Binding a DUF1653 domain-containing protein

How can a small binder cover oily side chains without stranding the charged and polar groups beside them? That is the problem posed by this site on a DUF1653 domain-containing protein from Eubacteriales, which spans helices, strands and loops. Nothing here is measured: every structure and outcome is a computed prediction.

Target: MQNREIIVPGTLMKHFKGMLYQIVSIAIHSETREEYVVYQALYGDFKTYIRPLDMFLSEVDHEKYPDVTQKFRFEVYMPEKTVEKSTSSVPVEESSELDAMLQEIHLQHSIKTKESESVDTHQVLLDFLDARSHQDKLEQLDLMKKHVDSHIVNSMAISMDIVLATDTVEEQLEEIRNCLLTHIRFEDRRLR

Starting binder, 63 residues in three helices: QRRFTREQRRFFVRRVIRAFVKYGIATPRQARNVRRVLRFRRFRSAREFLRYARLIFEILRSQ

Structure prediction before any mutation:
Amino acid sequence: MQNREIIVPGTLMKHFKGMLYQIVSIAIHSETREEYVVYQALYGDFKTYIRPLDMFLSEVDHEKYPDVTQKFRFEVYMPEKTVEKSTSSVPVEESSELDAMLQEIHLQHSIKTKESESVDTHQVLLDFLDARSHQDKLEQLDLMKKHVDSHIVNSMAISMDIVLATDTVEEQLEEIRNCLLTHIRFEDRRLR
Amino acid sequence: QRRFTREQRRFFVRRVIRAFVKYGIATPRQARNVRRVLRFRRFRSAREFLRYARLIFEILRSQ
């Protein structure tokens, strides 16, 4: 049985299956008076979970999981191992460090989208294709603006069974837009 | 003295979450929950906060 004193708010825990969690608190079930650990997943949608305290502190069932080397179902995780250090040269303002991190994120995003301008064109196409109504498709088209290339326009046209008659992306977008507007008018049974 | 005030933390969290959403690193649902993760923990310094925020960024990016 693990020591319950490790259940400290903010502590990172590693589950034996490899997922990471953050401890929130110990809660008491208002009816049964049982103690539960409240913890947040650091994966997927980052949801909050609860588990009975004794179950949280329990050992891995090594008969069921013979390849697992971790003794406890949850163990404290220390994330610093990958950083080499060497930061003591010049003191840096706290806001400068934040700005540097955000700039790094921005640069990584810019590199990732270089091939498709400033928008994830694959996701934009998927959003258009997945839209359930012609009105929703029209809204997606208007959001796309100048971020669409010939491949995307052709894919959109194919999805709507349209034969494009014009040569430029801008004109072809207008063809698709006009087709959507026509469908919307037929879907609106009211003439007003 | 490197105290990371409640006001500074709130500002840092807002900026980080805004960037995650702006650059498509987190969906709006993920961002809401990640904000809770970042705001719940107490940090002794801005550097400690940024190290933790970087961990969250790397997790989000690898998904």
């Amino acid at each position: 049985m693990q020591n319950r004193e490790i259940i400290v708010p903010g502590t990172l825990m590693k589950h034996f299956k490899g997922m990471l969690y953050q401890i929130v608190s110990i809660a008491i079930h208002s009816e049964t008076r049982e103690e539960y650990v409240v913890y947040q997943a650091l994966y997927g949608d980052f949801k909050t979970y609860i588990r009975p305290l004794d179950m949280f502190l329990s050992e891995v069932d090594h008969e069921k999981y013979p390849d697992v080397t971790q003794k406890f179902r949850f163990e404290v995780y220390m994330p610093e191992k990958t950083v080499e250090k060497s930061t003591s040269s010049v003191p840096v303002e706290e806001s400068s460090e934040l700005d540097a991190m955000l700039q790094e994120i921005h640069l990584q995003h810019s590199i990732k989208t270089k091939e498709s301008e400033s928008v994830d064109t694959h996701q934009v196409l998927l959003d258009f294709l997945d839209a359930r109504s012609h009105q929703d498709k029209l809204e997606q088209l208007d959001l796309m603006k100048k971020h669409v290339d010939s491949h995307i326009v052709n894919s959109m046209a194919i999805s709507m069974d349209i034969v494009l008659a014009t040569d430029t992306v801008e004109e072809q977008l207008e063809e698709i837009r006009n087709c959507l507007l026509t469908h919307i008018r037929f879907e609106d049974r009211r003439l007003r | 003295q490197r105290r990371f005030t409640r006001e500074q933390r709130r500002f840092f969290v807002r900026r980080v979450i805004r960037a995650f959403v702006k650059y498509g690193i987190a969906t709006p649902r993920q961002a809401r929950n990640v904000r809770r993760v970042l705001r719940f923990r107490r940090f002794r310094s801005a550097r400690e906060f940024l190290r933790y925020a970087r961990l969250i960024f790397e997790i989000l990016r690898s998904q």

Mutations are always in the binder. Each variant is built on and compared with the reference, the best design so far.

1. Any binding penalty from Q8Y + R15M + V34S? Q8 has no steady contact, R15 lies against target L98 and L102 and pairs with D99, and V34 touches target F46. Result: Yes, a large predicted penalty. No reliable bound arrangement emerges, so there are no new contacts to read. Losing a salt bridge and a nonpolar contact together may be responsible.

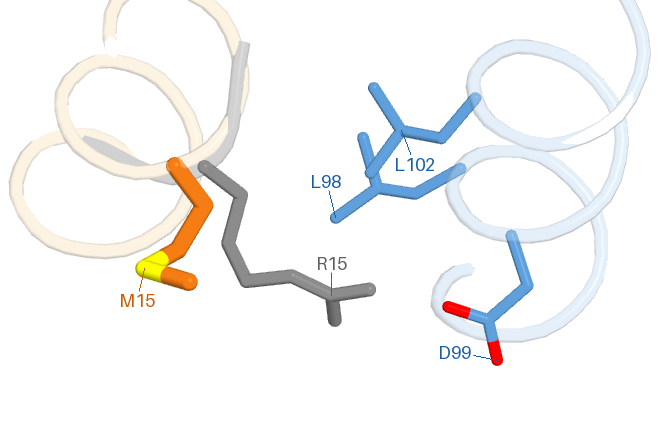
R15M, overlaid on the earlier pose near target L98, D99 and L102, with the old side chain gray, the new orange and the target blue. The close-ups each come from a single predicted structure, whose polar contacts are dashed; the text goes by what most predictions agree on, which may be fewer bonds.

2. Would R10G + R36Q + F57Y make the binder better? R10 has no steady contact, R36 grazes target Q40, and F57 rests on target I105. Result: Probably, yes; this becomes the reference. Y57 keeps I105, reaches H109 and hydrogen-bonds to Q108 and H109, while G10 and Q36 add no contacts. A hydroxyl-bearing ring plausibly suits this border between oily and polar surface, though its effect is not isolated.

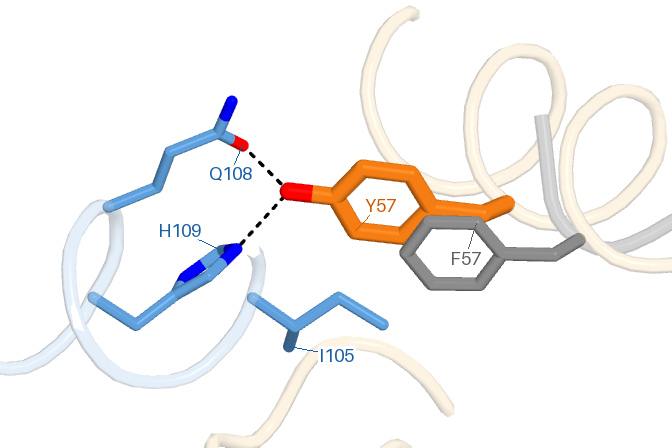
F57Y beside target I105, Q108 and H109.

3. Does I25L + V37I + L50F hurt binding? I25 touches target H109, V37 meets target Q22, Q40 and L42, and L50 meets target E97 and L98. Result: No, predicted binding is essentially unchanged, and the reference stays. All keep their partners; I37 adds target F46 and F50 adds M101. The extra packing may be offset by losses elsewhere, including the binder's R15 salt bridge.

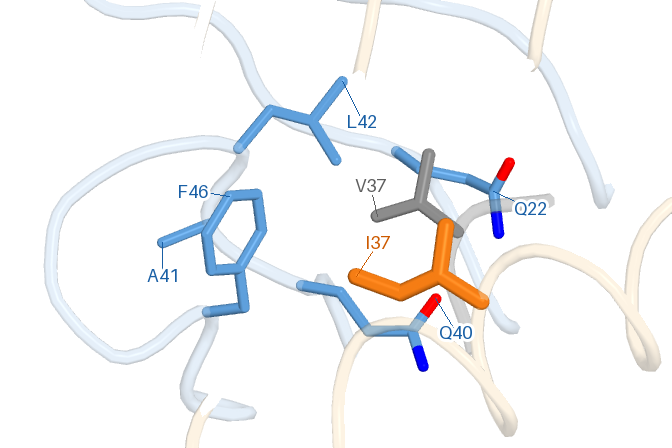
V37I among target Q22, Q40, L42 and F46.

4. Were the binder to carry R2S + Q30L + Y57L, how would it fare? R2 brushes target E94, Q30 hydrogen-bonds to the target G44 backbone, and Y57 engages target I105, Q108 and H109. Result: Likely far worse than the reference. The binder shifts, and none of the new residues holds a steady contact. Leucine side chains cannot hydrogen-bond, which may release both polar attachments.

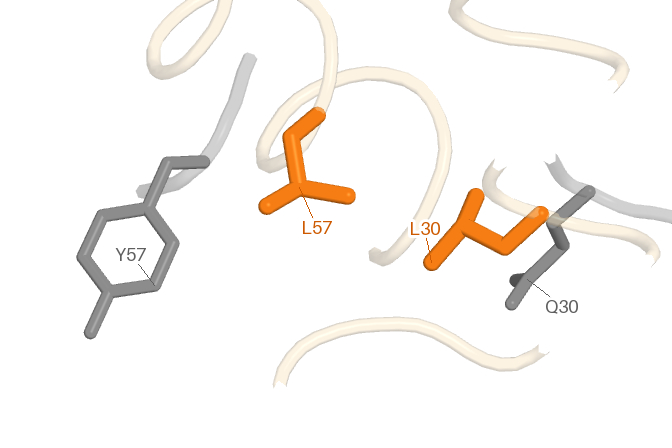
Y57L and Q30L, with the old binder overlaid on the new pose and no target residue close enough to draw.

5. Any binding penalty from A19L + R41I + R61Y? A19 grazes target L102, R41 lies against target G10, and R61 hydrogen-bonds to target Q108. Result: Yes, a predicted penalty. L19 contacts L102 and I105, I41 keeps G10, and Y61 trades its bond for contact with target H109. The binder shifts and its Y23 leaves target I105, perhaps crowded by the larger L19.

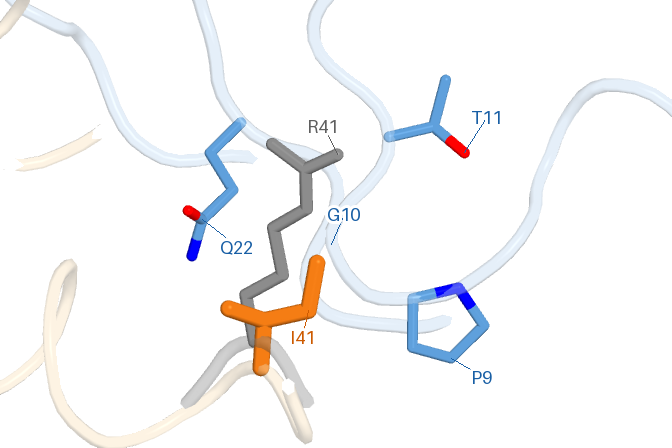
R41I near target P9, G10, T11 and Q22, with the old binder overlaid on the new pose.

6. Would F20M + N33Y + Y52V make the binder better? F20 brushes target I105. N33 hydrogen-bonds with target Q40 and D45 and touches F46; Y52 touches target L12 and bonds to Q22. Result: Probably not; it looks worse. The pose moves, M20 has no steady partner, Y33 keeps only F46, and V52 scarcely reaches the target. The lost hydrogen bonds may have positioned the binder on the strands and loop.

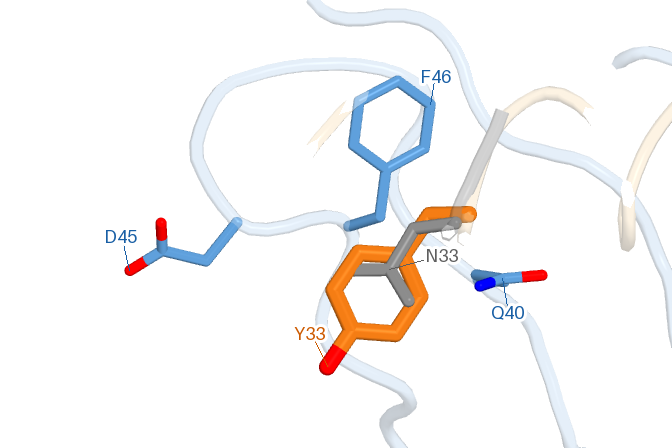
N33Y near target Q40, D45 and F46, with the old binder overlaid on the new pose.

7. Does F20M + V34L + Y57I hurt binding? F20 grazes target I105, V34 touches target F46, and Y57 engages target I105, Q108 and H109. Result: Yes, it is predicted to hurt. M20 again lacks a steady contact, L34 keeps F46, and I57 keeps only I105. As with leucine, a purely oily residue at 57 forfeits hydrogen bonds, a likely part of the cost.

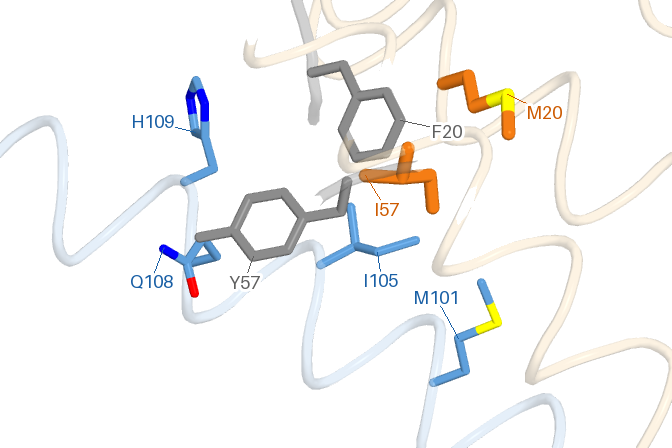
Y57I and F20M with target M101, I105, Q108 and H109.

8. How would a binder carrying F12H + N33V + V37Y fare? F12 touches target E94 and L98. N33 bonds with target Q40 and D45 beside F46, while V37 touches target Q40 and L42 and bonds through its backbone to Q22. Result: Likely far worse than the reference. H12 meets target S95 and L98, V33 packs without hydrogen bonds, and Y37 moves to target G10, L12 and Q22. Since isoleucine keeps valine's contacts at 37, the ring may be too bulky.

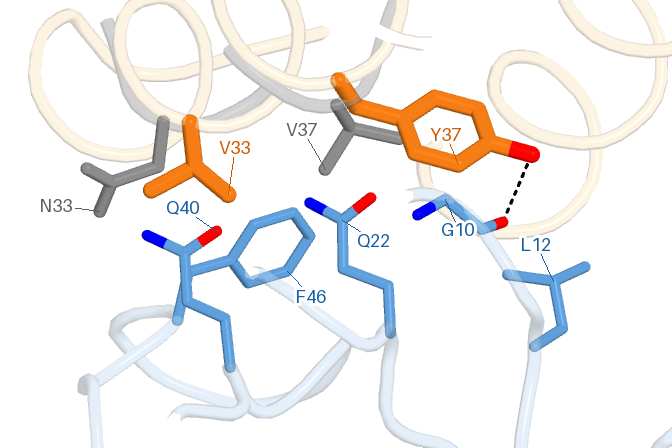
V37Y and N33V near target G10, L12, Q22, Q40 and F46, with the old binder overlaid on the new pose.

9. Any binding penalty from Y23L + R41Y + Q63Y? Y23 spans target I105, H106 and H109, bonding to H106. R41 touches target G10; Q63 touches target Y43 and bonds to the G44 backbone. Result: Yes, a large one is predicted. L23 gives up I105 and the H106 bond, though its backbone bonds to H109. Y41 adds target Q22, and Y63 keeps only Y43. Leucine probably cannot match tyrosine's breadth and polarity at 23.

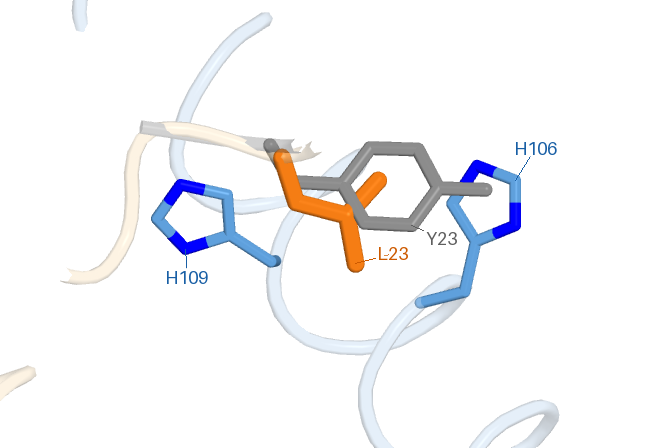
Y23L near target H106 and H109, with the old binder overlaid on the new pose.

10. Would R2K + R18Q + R54I make the binder better? R2 brushes target E94, R18 has no steady partner, and R54 touches target M101 and pairs with E104. Result: Probably not; it looks unchanged. K2 and Q18 remain peripheral, and I54 keeps M101 without the salt bridge. That charge pair seems dispensable, perhaps because water competes for it.

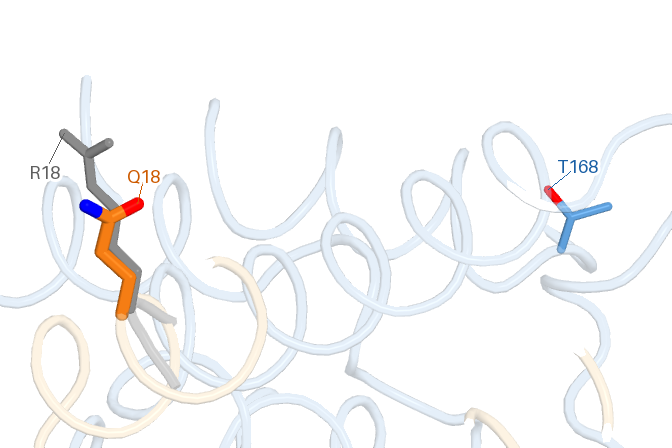
R18Q near target T168.

11. Does V21L + S45T + L50V hurt binding? V21 and S45 have no steady contacts; L50 lies against target E97 and L98. Result: No, it is predicted to help, and becomes the reference. L21 skims target L129, S155 and S159, T45 stays free, and V50 adds M101. Phenylalanine at 50 also reaches M101 without an overall gain, so new contacts from binder K22 and R32 to target H122 and I158 may matter more.

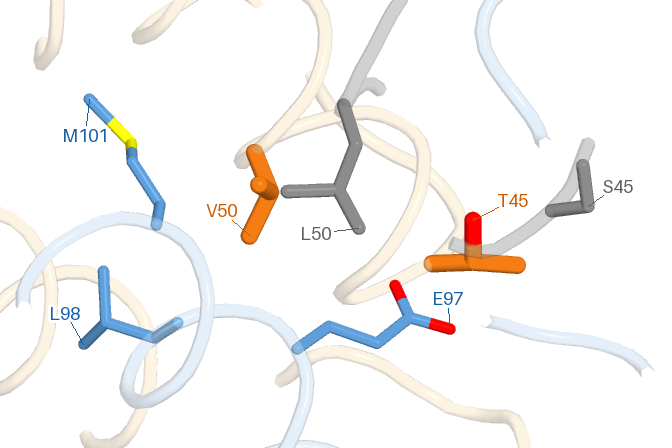
L50V and S45T, with target E97, L98 and M101.

12. Were the binder to carry K22R + A46V, how would it fare? K22 touches target L126, pairs with D130 and bonds through its backbone to H122; A46 touches target E94. Result: Likely on par with the reference, which stays. R22 keeps only the salt bridge, and V46 keeps E94. Either positive side chain appears to serve beside D130.

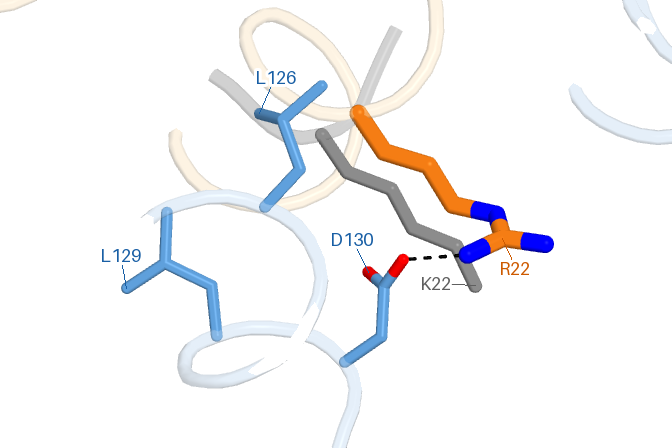
K22R beside target L126, L129 and D130.

13. Any binding penalty from R18K + F40T? R18 touches target L129 and bonds to its backbone; F40 rests on target V24. Result: None; the prediction is a bonus, and this becomes the reference. K18 keeps both interactions, while T40 meets target P9 in place of V24. A smaller residue may sit more easily here, but the contacts do not clearly explain the gain.

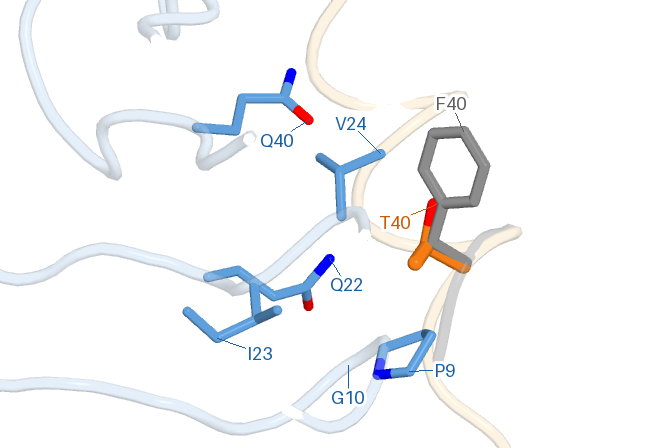
F40T near target P9, G10, Q22 and V24.

14. Would R2K + Q63M make the binder better? R2 grazes target E94; Q63 touches target Y43 and bonds to the G44 backbone. Result: Probably not; it looks unchanged. K2 has no steady contact, and M63 rests against G44 without bonding. Chain ends are often mobile, which could make that bond cheap to lose.

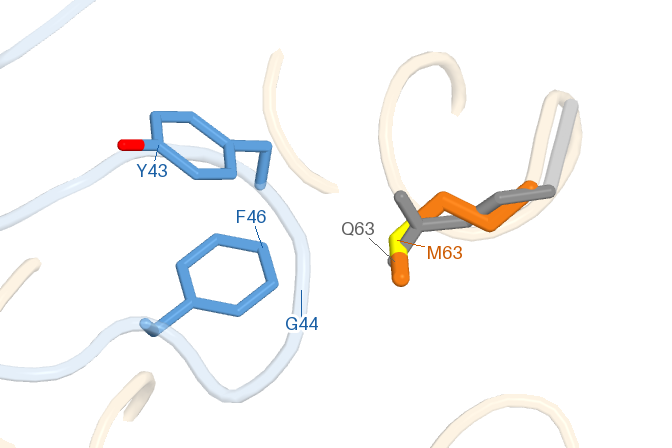
Q63M beside target Y43, G44 and F46.

15. Does R15E + I25E + A31G hurt binding? R15 lies along target L98 and L102 and pairs with D99, I25 touches target H109, and A31 brushes target I158. Result: Yes, predicted binding suffers. E15 keeps only L98, E25 just skims target H109 and K112, and G31 still brushes I158. Glutamate near D99 probably turns attraction into repulsion, and glycine may loosen the binder's second helix.

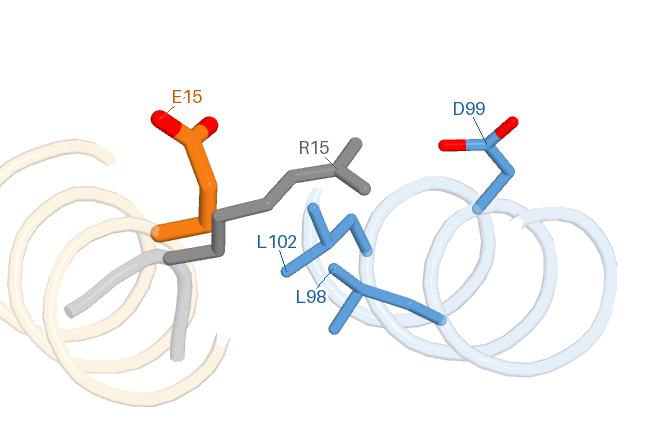
R15E beside target L98, D99 and L102.

16. How would a binder carrying E7R + R29I + Y57R fare? E7 has no steady partner, R29 touches target D45, and Y57 touches target I105 and bonds to Q108 and H109. Result: Likely on par with the reference. R7 stays free and I29 keeps D45. R57 retains I105 and Q108, loses H109, and adds target M101 and a salt bridge to E104. Like tyrosine, arginine combines nonpolar length with a polar tip, which may let it substitute.

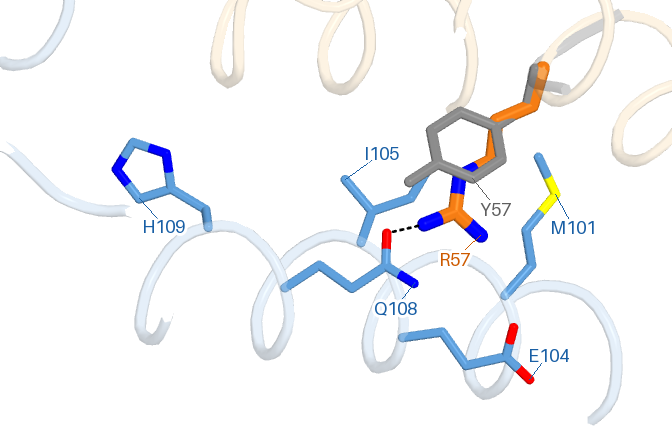
Y57R among target M101, E104, I105, Q108 and H109.

17. Any binding penalty from Q36N + R41M? Q36 skims target V24, Q40 and T48; R41 touches target G10 and bonds to its backbone. Result: Yes, a large predicted penalty. N36 has no steady contact, M41 moves to target Q22, and binder V37 loses target L42 and its bond to Q22. Every variant replacing R41 fares worse, suggesting that arginine helps seat this region, though it is never changed alone.

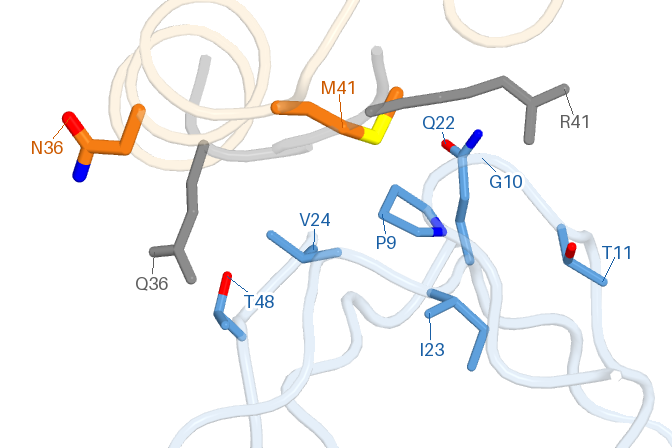
R41M and Q36N, with target P9, G10, Q22, V24 and T48.

The best design is variant 13, carrying R10G + R18K + V21L + R36Q + F40T + S45T + L50V + F57Y. It is predicted to be far better than the start, with a confidently modelled interface.

Final binder: QRRFTREQRGFFVRRVIKAFLKYGIATPRQARNVRQVLRTRRFRTAREFVRYARLIYEILRSQ

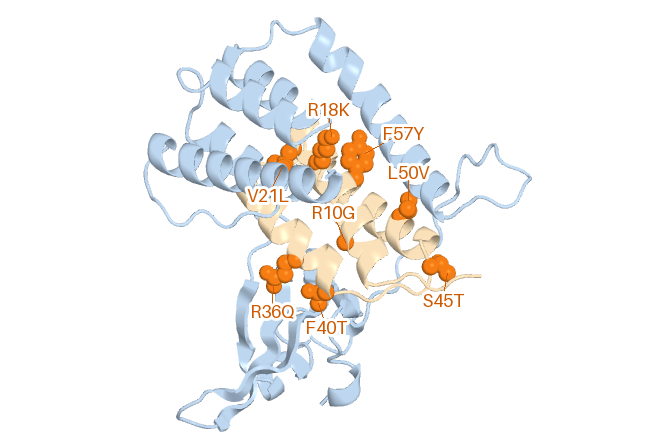
The final complex, target pale blue and binder pale orange, with side chains that differ from the start as orange spheres.

What does this target want? With the caution that mutations come in groups, the predictions favor nonpolar cover for target L98, M101, L102 and I105, supplied by binder F12, R15, F20, Y23 and V50. Along that helix they favor side chains that both pack and make polar contacts: arginine at 15, tyrosine at 23, and tyrosine or arginine at 57.

Against the target's strands and loops, they favor the hydrogen bonds of binder Q30, N33 and Y52, valine at 34, valine or isoleucine at 37, threonine at 40 and arginine at 41. A positive residue at binder 22 suits target D130, while binder positions 2, 29, 54 and 63 appear tolerant. The predictions argue against an acid at 15, a bulky ring at 37, and purely oily replacements at 15, 23, 33, 41 or 57.